# Building a Binder for a Putative Restriction Endonuclease Domain from Kitasatospora

The target is a putative restriction endonuclease domain-containing protein from Kitasatospora.

Target sequence: MNATVSEDPCLTADFLALEAPEGYRAELVAGEIVLSPPQDGDHEAMIGRVLQQVLRAEPEFDYGPHKGLVVPGGRYIPDGTFTEYGAMRGQPGWWEPSGVVLVMEVTSRLPVREHELKRPGYALAGIPLYLVLDRGERTAVLYGRPVRGDYTLTTTARAGAPLPLPAPFGFELDTADLFA

Starting binder, 71 residues: ERERERERRRELYVPARDLYTGALVRLRLTVTDHPDGRVTVRVEVLDPDDDDRPRPFKISPWEFRLALRER

Structure prediction before any mutation:
């Protein structure tokens, strides 16, 4: 049972009318419009290294790079979205997710804390696993077991230490080469 | 039929926060009323003197709506 998050229909309409600057992505996070520039190569390479490991372990998952999600209280574009097979087929650009197994966010090296502000929305959407690769702290943090807008399980691995990914993944994410 | 003649454009400005520096800046909004009834709002960064390092911005929805009403 999710608490109903009050959404301003005018804010949503205004957001949807907005076209971000060329190369930028626009998100609605904690009641604010956030414009994010193109990511640097290190950011994108980290995403790719996680993707390689996940698909080796679970080749039947689908993957969406930077897929727009409608969550309670927001419209987020996680850096990576892993889903059950076929879950994204035919879905719109802004998708009310179903069958998502994990979303991941890679942070900036600078202290921009949007990933913390997104956490309640992912939990309220019932997304079972939320992985944060914190470039500033050089840590991988996995949030799991969403309950009423919070994750009740948190697992942290510093760069170099393995990060267990629970079912449905069931393997340890190798972090030794993520934060190069 | 000439669709360009039926488009309407106006330029507005909205305050925004540069998330790397914390500085308050202004972004240009180009509001287009399309012939098919859609309204789009294109956002443009005005600070060309910033190096090739693009920056994230945060816009208050209140400020965004206020800017749109200034017309």
């Amino acid at each position: 049972m999710n608490a109903t998050v009050s959404e301003d229909p005018c804010l949503t309409a205004d957001f949807l009318a907005l076209e971000a600057p060329e190369g930028y992505r626009a998100e609605l996070v904690a009641g604010e419009i956030v414009l994010s520039p193109p990511q640097d190569g290190d950011h994108e390479a980290m995403i790719g290294r996680v993707l390689q490991q996940v698909l080796r372990a679970e080749p039947e998952f689908d993957y969406g790079p930077h897929k727009g999600l409608v969550v309670p209280g927001g419209r987020y574009i996680p850096d990576g979205t892993f889903t059950e097979y076929g879950a994204m087929r035919g879905q719109p650009g802004w998708w009310e997710p179903s069958g998502v197994v994990l979303v991941m966010e890679v942070t900036s090296r600078l202290p921009v804390r949007e990933h913390e502000l997104k956490r309640p929305g992912y939990a309220l959407a019932g997304i079972p696993l939320y992985l944060v690769l914190d470039r500033g702290e050089r840590t991988a943090v996995l949030y799991g077991r969403p309950v009423r807008g919070d994750y009740t399980l948190t697992t942290t691995a510093r760069a170099g230490a393995p990060l267990p990914l629970p079912a449905p993944f069931g393997f340890e994410l190798d972090t030794a080469d993520l934060f190069a | 039929e000439r669709e360009r003649e039926r488009e309407r454009r106006r330029e507005l400005y909205v305050p925004a926060r540069d998330l790397y520096t914390g500085a308050l800046v202004r972004l240009r909004l180009t509001v287009t009323d399309h012939p098919d009834g859609r309204v789009t709002v294109r956002v443009e960064v005005l600070d060309p003197d910033d190096d090739d390092r693009p920056r994230p911005f945060k816009i208050s929805p209140w400020e965004f709506r206020l800017a749109l009403r200034e017309r």

Every structure here is a computer model, and every effect comes from comparing how well a structure prediction model rates the interfaces, not from a laboratory measurement.

## S60L

The starting design is the first running best. Its S60 sits on binder strand 4, with no lasting contact to the target. This change swaps a small polar side chain for a larger, oily one. How does it alter the interaction between binder and target?

The interaction is predicted to be greatly diminished, so S60 stays. The model finds no reliable placement for the mutant, and the contacts don't explain the size of the drop.

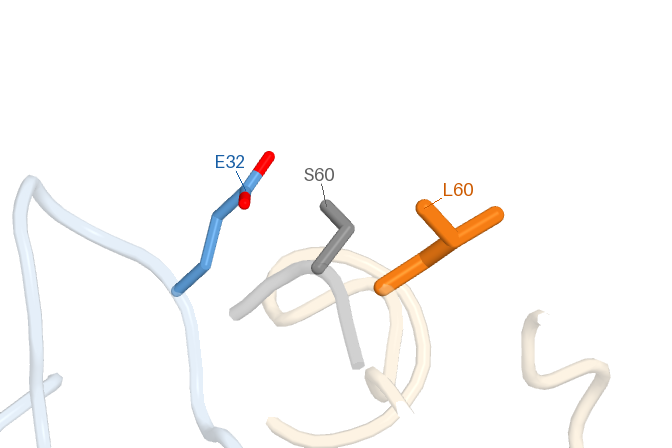
Close-up of S60L, with the old side chain in gray, the new one in orange and target residue E32 in blue. Here and below, any dashes link polar atoms that lie close in one sampled model; the description keeps to bonds found in a majority of the models.

## Y20V, V45F, I59Y and P61Q

Four binder residues change together. Y20, in a loop, rests on target L110. V45, on strand 3, only grazes target P21. I59, on strand 4, pairs backbone to backbone with target I33 and covers L35. P61, on helix 2, touches target L11, G31 and E32. Does predicted binding rise with all four changes?

No, it is expected to fall steeply, and the running best is kept. The mutant has no trustworthy pose, so no new contacts can be read and no single change can be blamed.

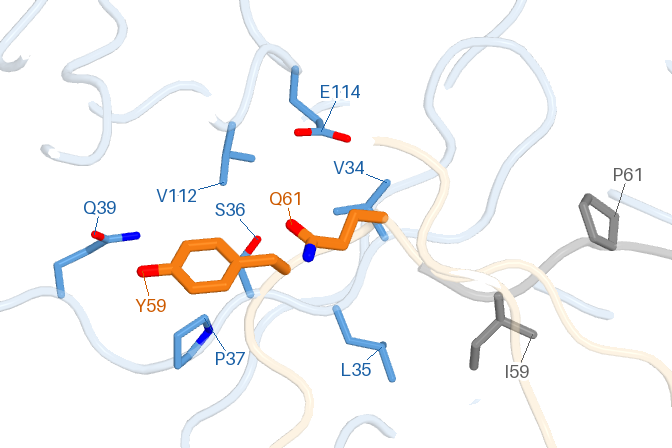
Close-up of P61Q and I59Y, laid onto the earlier design's pose, with target residues V34, L35, S36, P37, Q39, V112 and E114.

## L19F, R42M, P54L and I59V

L19, in a binder loop, sits against target V112. R42, on strand 3, skims target E19. P54, in a loop, leans on target Y24, P37 and P38, and I59 holds I33 and L35 as before. Do these changes disrupt the binder's association with the target?

Yes, the model predicts plainly weaker association, and none is carried forward. The binder's placement is again uncertain, which leaves the four effects tangled together.

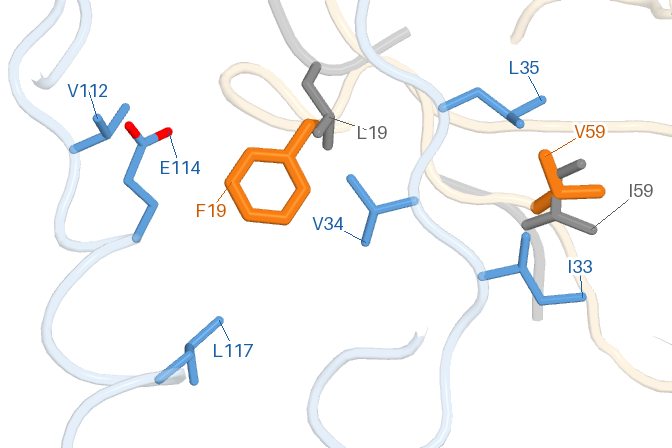
Close-up of L19F and I59V, with target residues I33, V34, L35, V112, E114 and L117.

## Y20A

Here the binder's loop residue Y20, which rests on target L110, changes alone. Alanine keeps almost none of the aromatic side chain. How does this alter the interaction?

It is predicted to be greatly diminished, and Y20 stays. The mutant's pose can't be trusted, but the likely reason is that alanine is too small to cover L110.

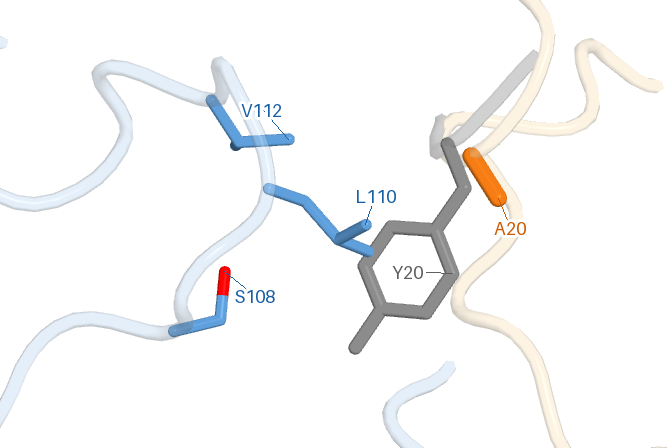
Close-up of Y20A, with target residues S108, L110 and V112.

## V39A, V43E, I59L and R65I

On binder strand 3, V39 brushes target A17, while V43 sits against target L18 and P21 and pairs its backbone with E19. I59 again meets I33 and L35. On helix 2, R65 forms salt bridges with target D8 and D14 and touches C10. Does binding rise after these changes?

No, it is predicted to fall, and the running best is unchanged. No dependable pose emerges. Two of the changes look costly, since V43E puts an acid near target E19 and R65I removes a positive charge facing two acids, but neither is tested alone here.

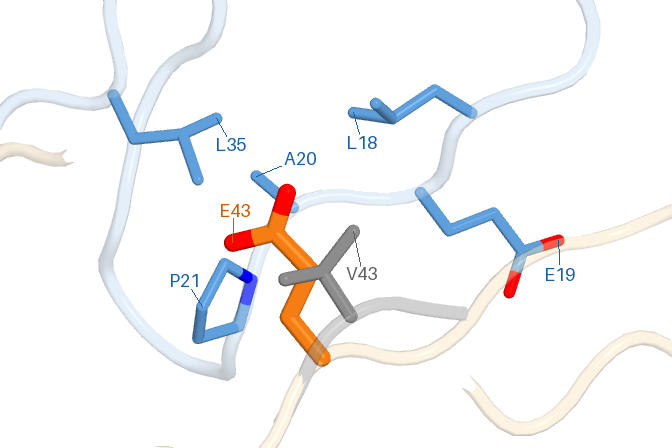
Close-up of V43E, laid onto the earlier design's pose, with target residues L18, E19, A20, P21 and L35.

## R65H

The binder's R65 now changes alone, from a long charged side chain to a shorter aromatic one. It starts with salt bridges to target D8 and D14 and a contact with C10. Does R65H disrupt the association?

No, association is predicted to be strongly promoted, and R65H joins the running best. H65 hydrogen-bonds to target D14 and rests on D14 and L11. Histidine probably suits this spot because it offers both a polar group for the acid and a ring for the leucine.

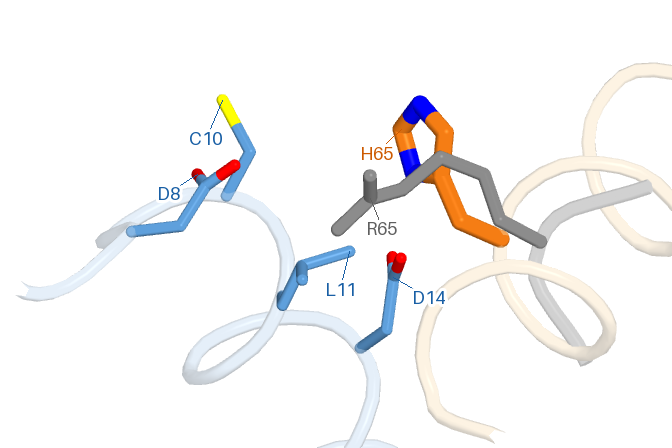
Close-up of R65H, with target residues D8, C10, L11 and D14.

## V43L

In the running best, the binder's V43 touches target L18, P21 and L35, and its backbone pairs with E19. Leucine is also oily but slightly larger. How does the change alter the interaction?

The interaction is predicted to be diminished, so V43 stays. L43 keeps every one of those contacts, and V41 and F57 even gain one each, to target L18 and L35. The contacts therefore don't explain the loss.

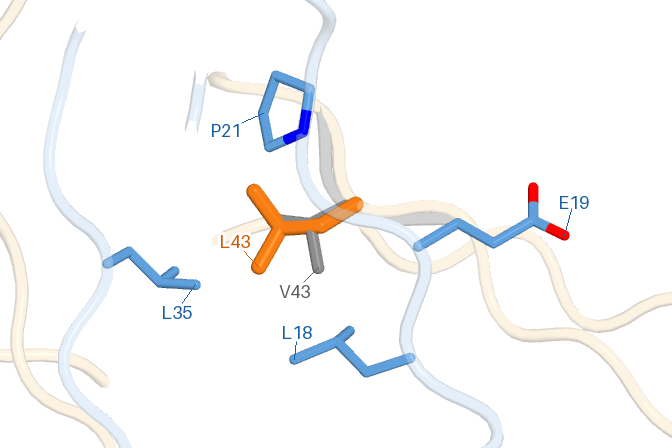
Close-up of V43L, with target residues L18, E19, P21 and L35.

## P61M

P61, on binder helix 2, touches target G31, E32 and I33 in the running best. Methionine is longer and more flexible. Does binding rise after this change?

Yes, it is predicted to rise, and P61M is carried forward. M61 reaches target L11, D14, F15, L28 and I33, and its backbone pairs with G31. The gain probably reflects a longer oily side chain meeting a largely oily patch.

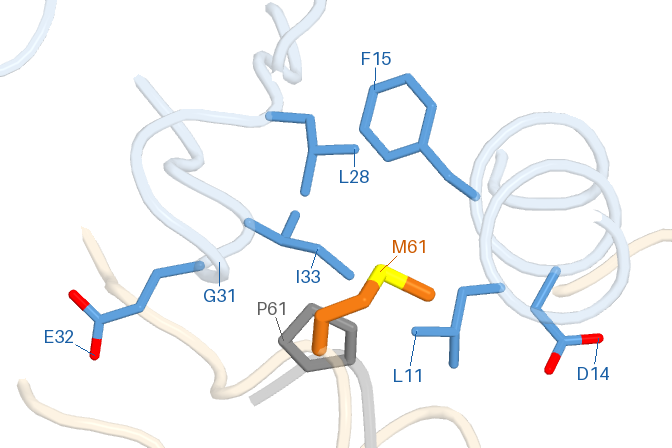
Close-up of P61M, with target residues L11, D14, F15, L28, G31, E32 and I33.

## K58L

K58, on binder strand 4, now forms salt bridges with target E32 and E114. Leucine carries no charge. Does K58L disrupt the association?

No, association is predicted to be about the same, and the running best keeps K58. L58 sits against target V34 instead, and the backbone of S60 gains a hydrogen bond to E32. These new contacts may roughly offset the lost charge pairs.

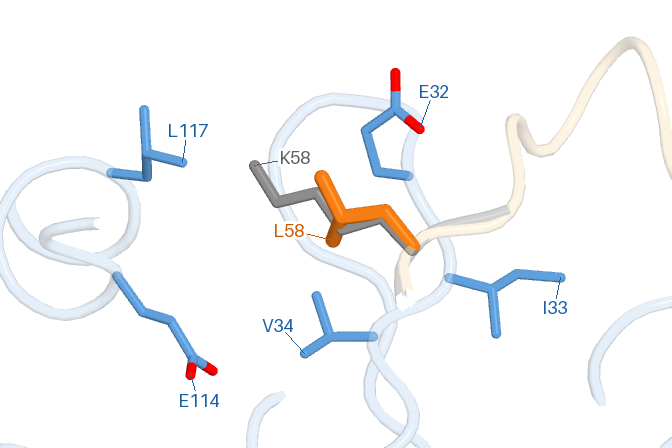
Close-up of K58L, with target residues E32, I33, V34, E114 and L117.

## Y20K, L27W, V45F and K58R

Y20 rests on target L110, L27 on binder strand 2 skims L35, V45 grazes P21, and K58 pairs with E32 and E114. How do the four changes together alter the interaction?

It is predicted to be greatly diminished, and none is kept. K20 still touches L110, W27 covers L35, and R58 holds E114, but F45 has no steady contact. Nearby, V43 loses L18 and its backbone pairing with E19, which may contribute. The mutant can't say which change is responsible.

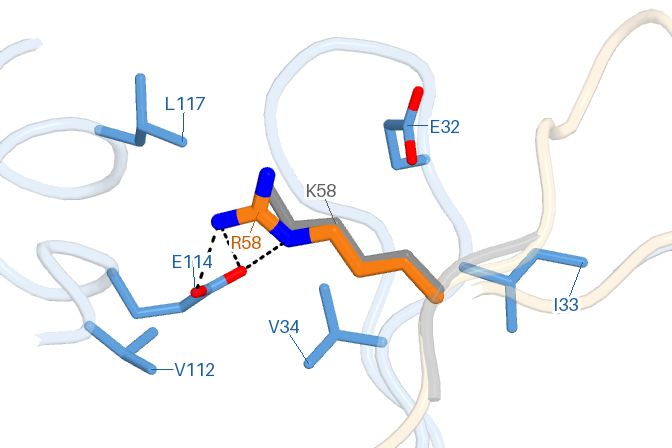
Close-up of K58R, with target residues E32, I33, V34, V112, E114 and L117.

## R42K, K58Q, I59V and M61L

R42 skims target E19, K58 pairs with E32 and E114, I59 pairs its backbone with I33, and M61 fills the patch around L11 and L28. Each replacement is fairly similar in size. Does binding rise?

No, it is predicted to stay flat, and the running best stands. K42 still skims E19, Q58 touches E32 without a salt bridge, V59 keeps its backbone pairing, and L61 holds L11, L28, I33 and G31 while adding V5. Most contacts survive, which fits the small effect.

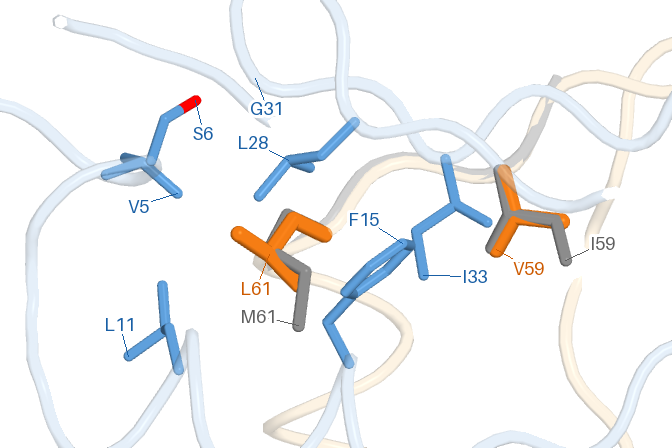
Close-up of M61L and I59V, with target residues V5, S6, L11, F15, L28, G31 and I33.

## V39Y, V45L, P54E and R55E

V39 brushes target A17 and V45 grazes P21, both from binder strand 3. In the neighboring loop, P54 touches target P37, and the backbone of R55 hydrogen-bonds to Y24. Do these changes disrupt the association?

No, association is predicted to be promoted, and all four join the running best. Y39 hydrogen-bonds to target D14 and covers A17, L45 rests on P21 and Y24, and E54 forms a salt bridge with R109. E55 merely skims P37 and L110. Opposite charges and added oily surface plausibly help, but the credit can't be divided.

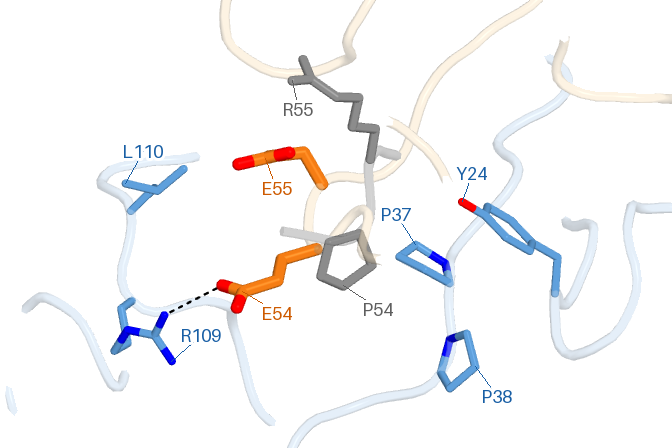
Close-up of P54E and R55E, with target residues Y24, P37, P38, R109 and L110.

## F64Y

F64, on binder helix 2, rests on target D14, L18 and I33. Tyrosine keeps the ring and adds a hydroxyl. How does this alter the interaction?

It is predicted to leave the interaction essentially unaltered, and F64 stays. Y64 keeps all three contacts and adds a hydrogen bond to the backbone of D14. That bond seems to bring little net benefit.

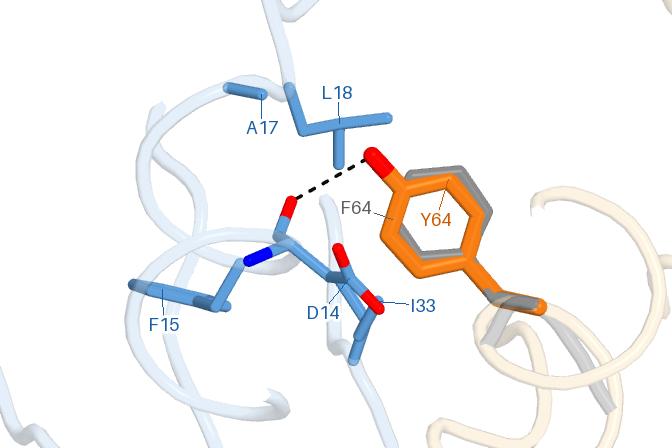
Close-up of F64Y, with target residues D14, F15, A17, L18 and I33.

## P56T

P56, in a binder loop, sits against target S36 in the running best. Threonine is similar in size but more polar. Does binding rise?

No, it is predicted to fall, and P56 stays. T56 only skims V34, L35, S36 and P37. Elsewhere, E54 loses its salt bridge with R109, Y20 leaves V112, and F57 leaves Y24. These losses probably outweigh a new salt bridge between K58 and E32.

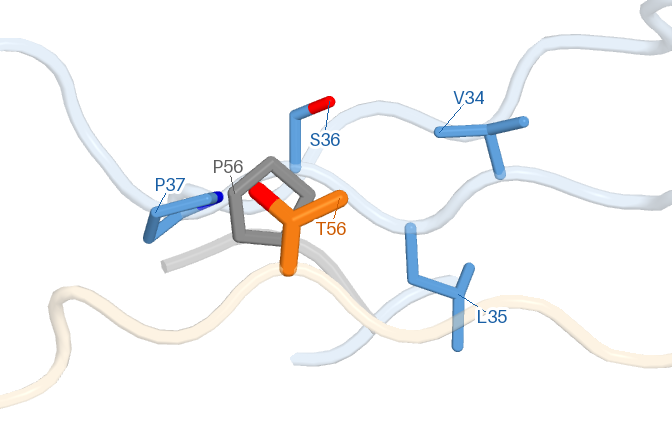
Close-up of P56T, with target residues V34, L35, S36 and P37.

## L12R

L12, on binder strand 1, has no steady contact with the target. Arginine is longer and charged. Does L12R disrupt the association?

No, association is predicted to be about the same, and the running best keeps L12. R12 has no steady contact either, which fits the flat result.

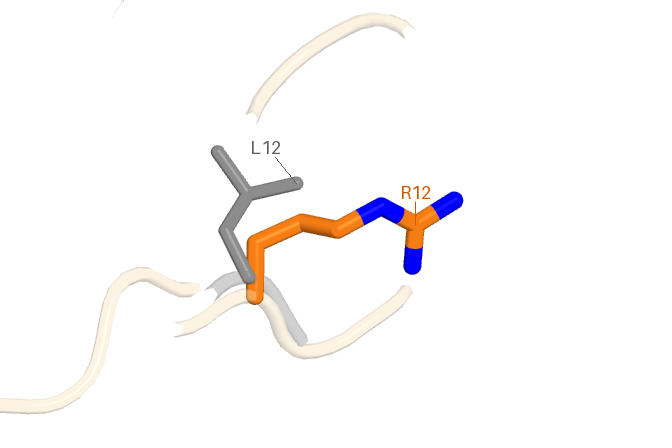
Close-up of L12R, with no target residue close enough to be drawn.

## P56E, F57Q, F64L and R69Q

P56 touches target S36. F57, on binder strand 4, covers Y24 and L35 and pairs its backbone with L35. On helix 2, F64 covers D14, L18 and I33, and R69 forms a salt bridge with D14. How do these changes alter the interaction?

It is predicted to be greatly diminished, and none is kept. The binder shifts on the target. E56 lies near the like-charged D40, Q57 keeps only a backbone hydrogen bond to Y24, L64 loses L18, and Q69 touches nothing steadily. Lost oily contact and lost charge pairing are likely causes, but their shares are unknown.

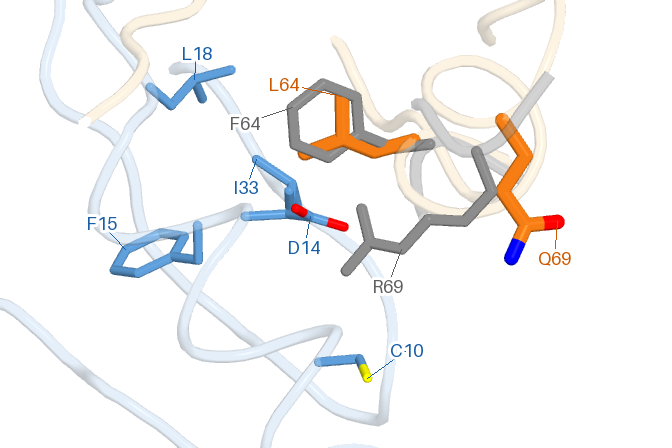
Close-up of F64L and R69Q, with target residues C10, D14, F15, L18 and I33.

## L19M, L45D, K58R and R69L

L19 now rests on target V34, L45 on P21 and Y24, and K58 on E32, while R69 pairs with D14. Does binding rise after these changes?

No, it is predicted to fall, and the running best remains. M19 adds V112 and R58 forms a salt bridge with E32, but D45 and L69 have no steady contact. Losing the oily contact at 45 and the charge pair at 69 may outweigh those gains, though neither is isolated.

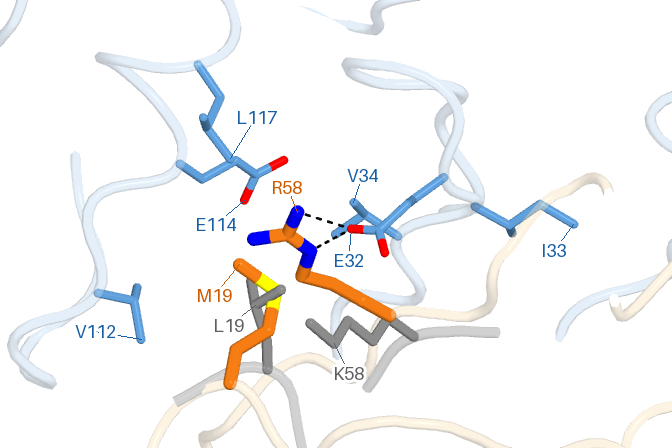
Close-up of K58R and L19M, with target residues E32, I33, V34, V112, E114 and L117.

## The best design and what this target wants

The overall best carries V39Y, V45L, P54E, R55E, P61M and R65H, and is predicted to be far better than the starting design.

Final binder: ERERERERRRELYVPARDLYTGALVRLRLTVTDHPDGRYTVRVELLDPDDDDREEPFKISMWEFHLALRER

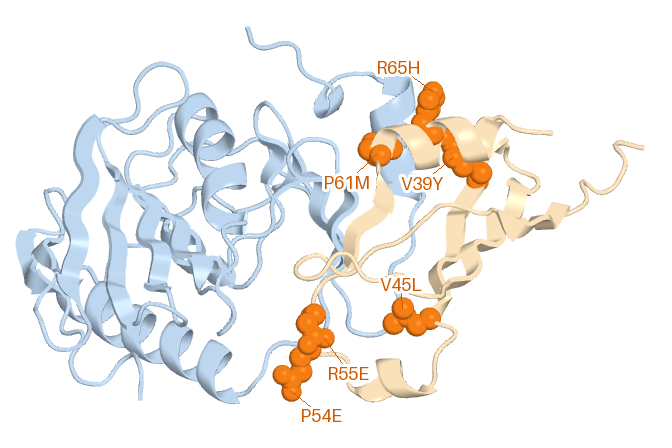
The whole final complex, with the target in pale blue, the binder in pale orange, and the side chains that differ from the start as orange spheres.

The clearest lessons come from changes made alone. On binder helix 2, the predictions favor histidine at 65, where it meets target D14 and L11, and a long oily side chain at 61, against L11, F15, L28 and I33. Methionine beats proline there, and leucine appears in a mutant that holds level. An aromatic ring suits 64, with phenylalanine and tyrosine about equal.

In the loops, tyrosine at 20 matters beside L110, and every replacement tried there comes with a large predicted loss, though only alanine is tested alone. Proline is favored at 56 over threonine. On the strands, valine is favored at 43 over leucine, and serine at 60 over leucine, for reasons the contacts leave open.

Other lessons are tentative because the changes came in groups. Tyrosine at 39, leucine at 45 and glutamate at 54, facing R109, all arrive with a predicted gain. Arginine at 69 pairs with D14, and both mutants that lose it fare worse. Position 58 looks tolerant, since leucine alone holds level despite losing its charge pairs, and position 12 lies outside the contact surface.

What to avoid, on these predictions, is shrinking the ring at 20, enlarging 43 or 60, and, more tentatively, placing acids near target E19 or D40.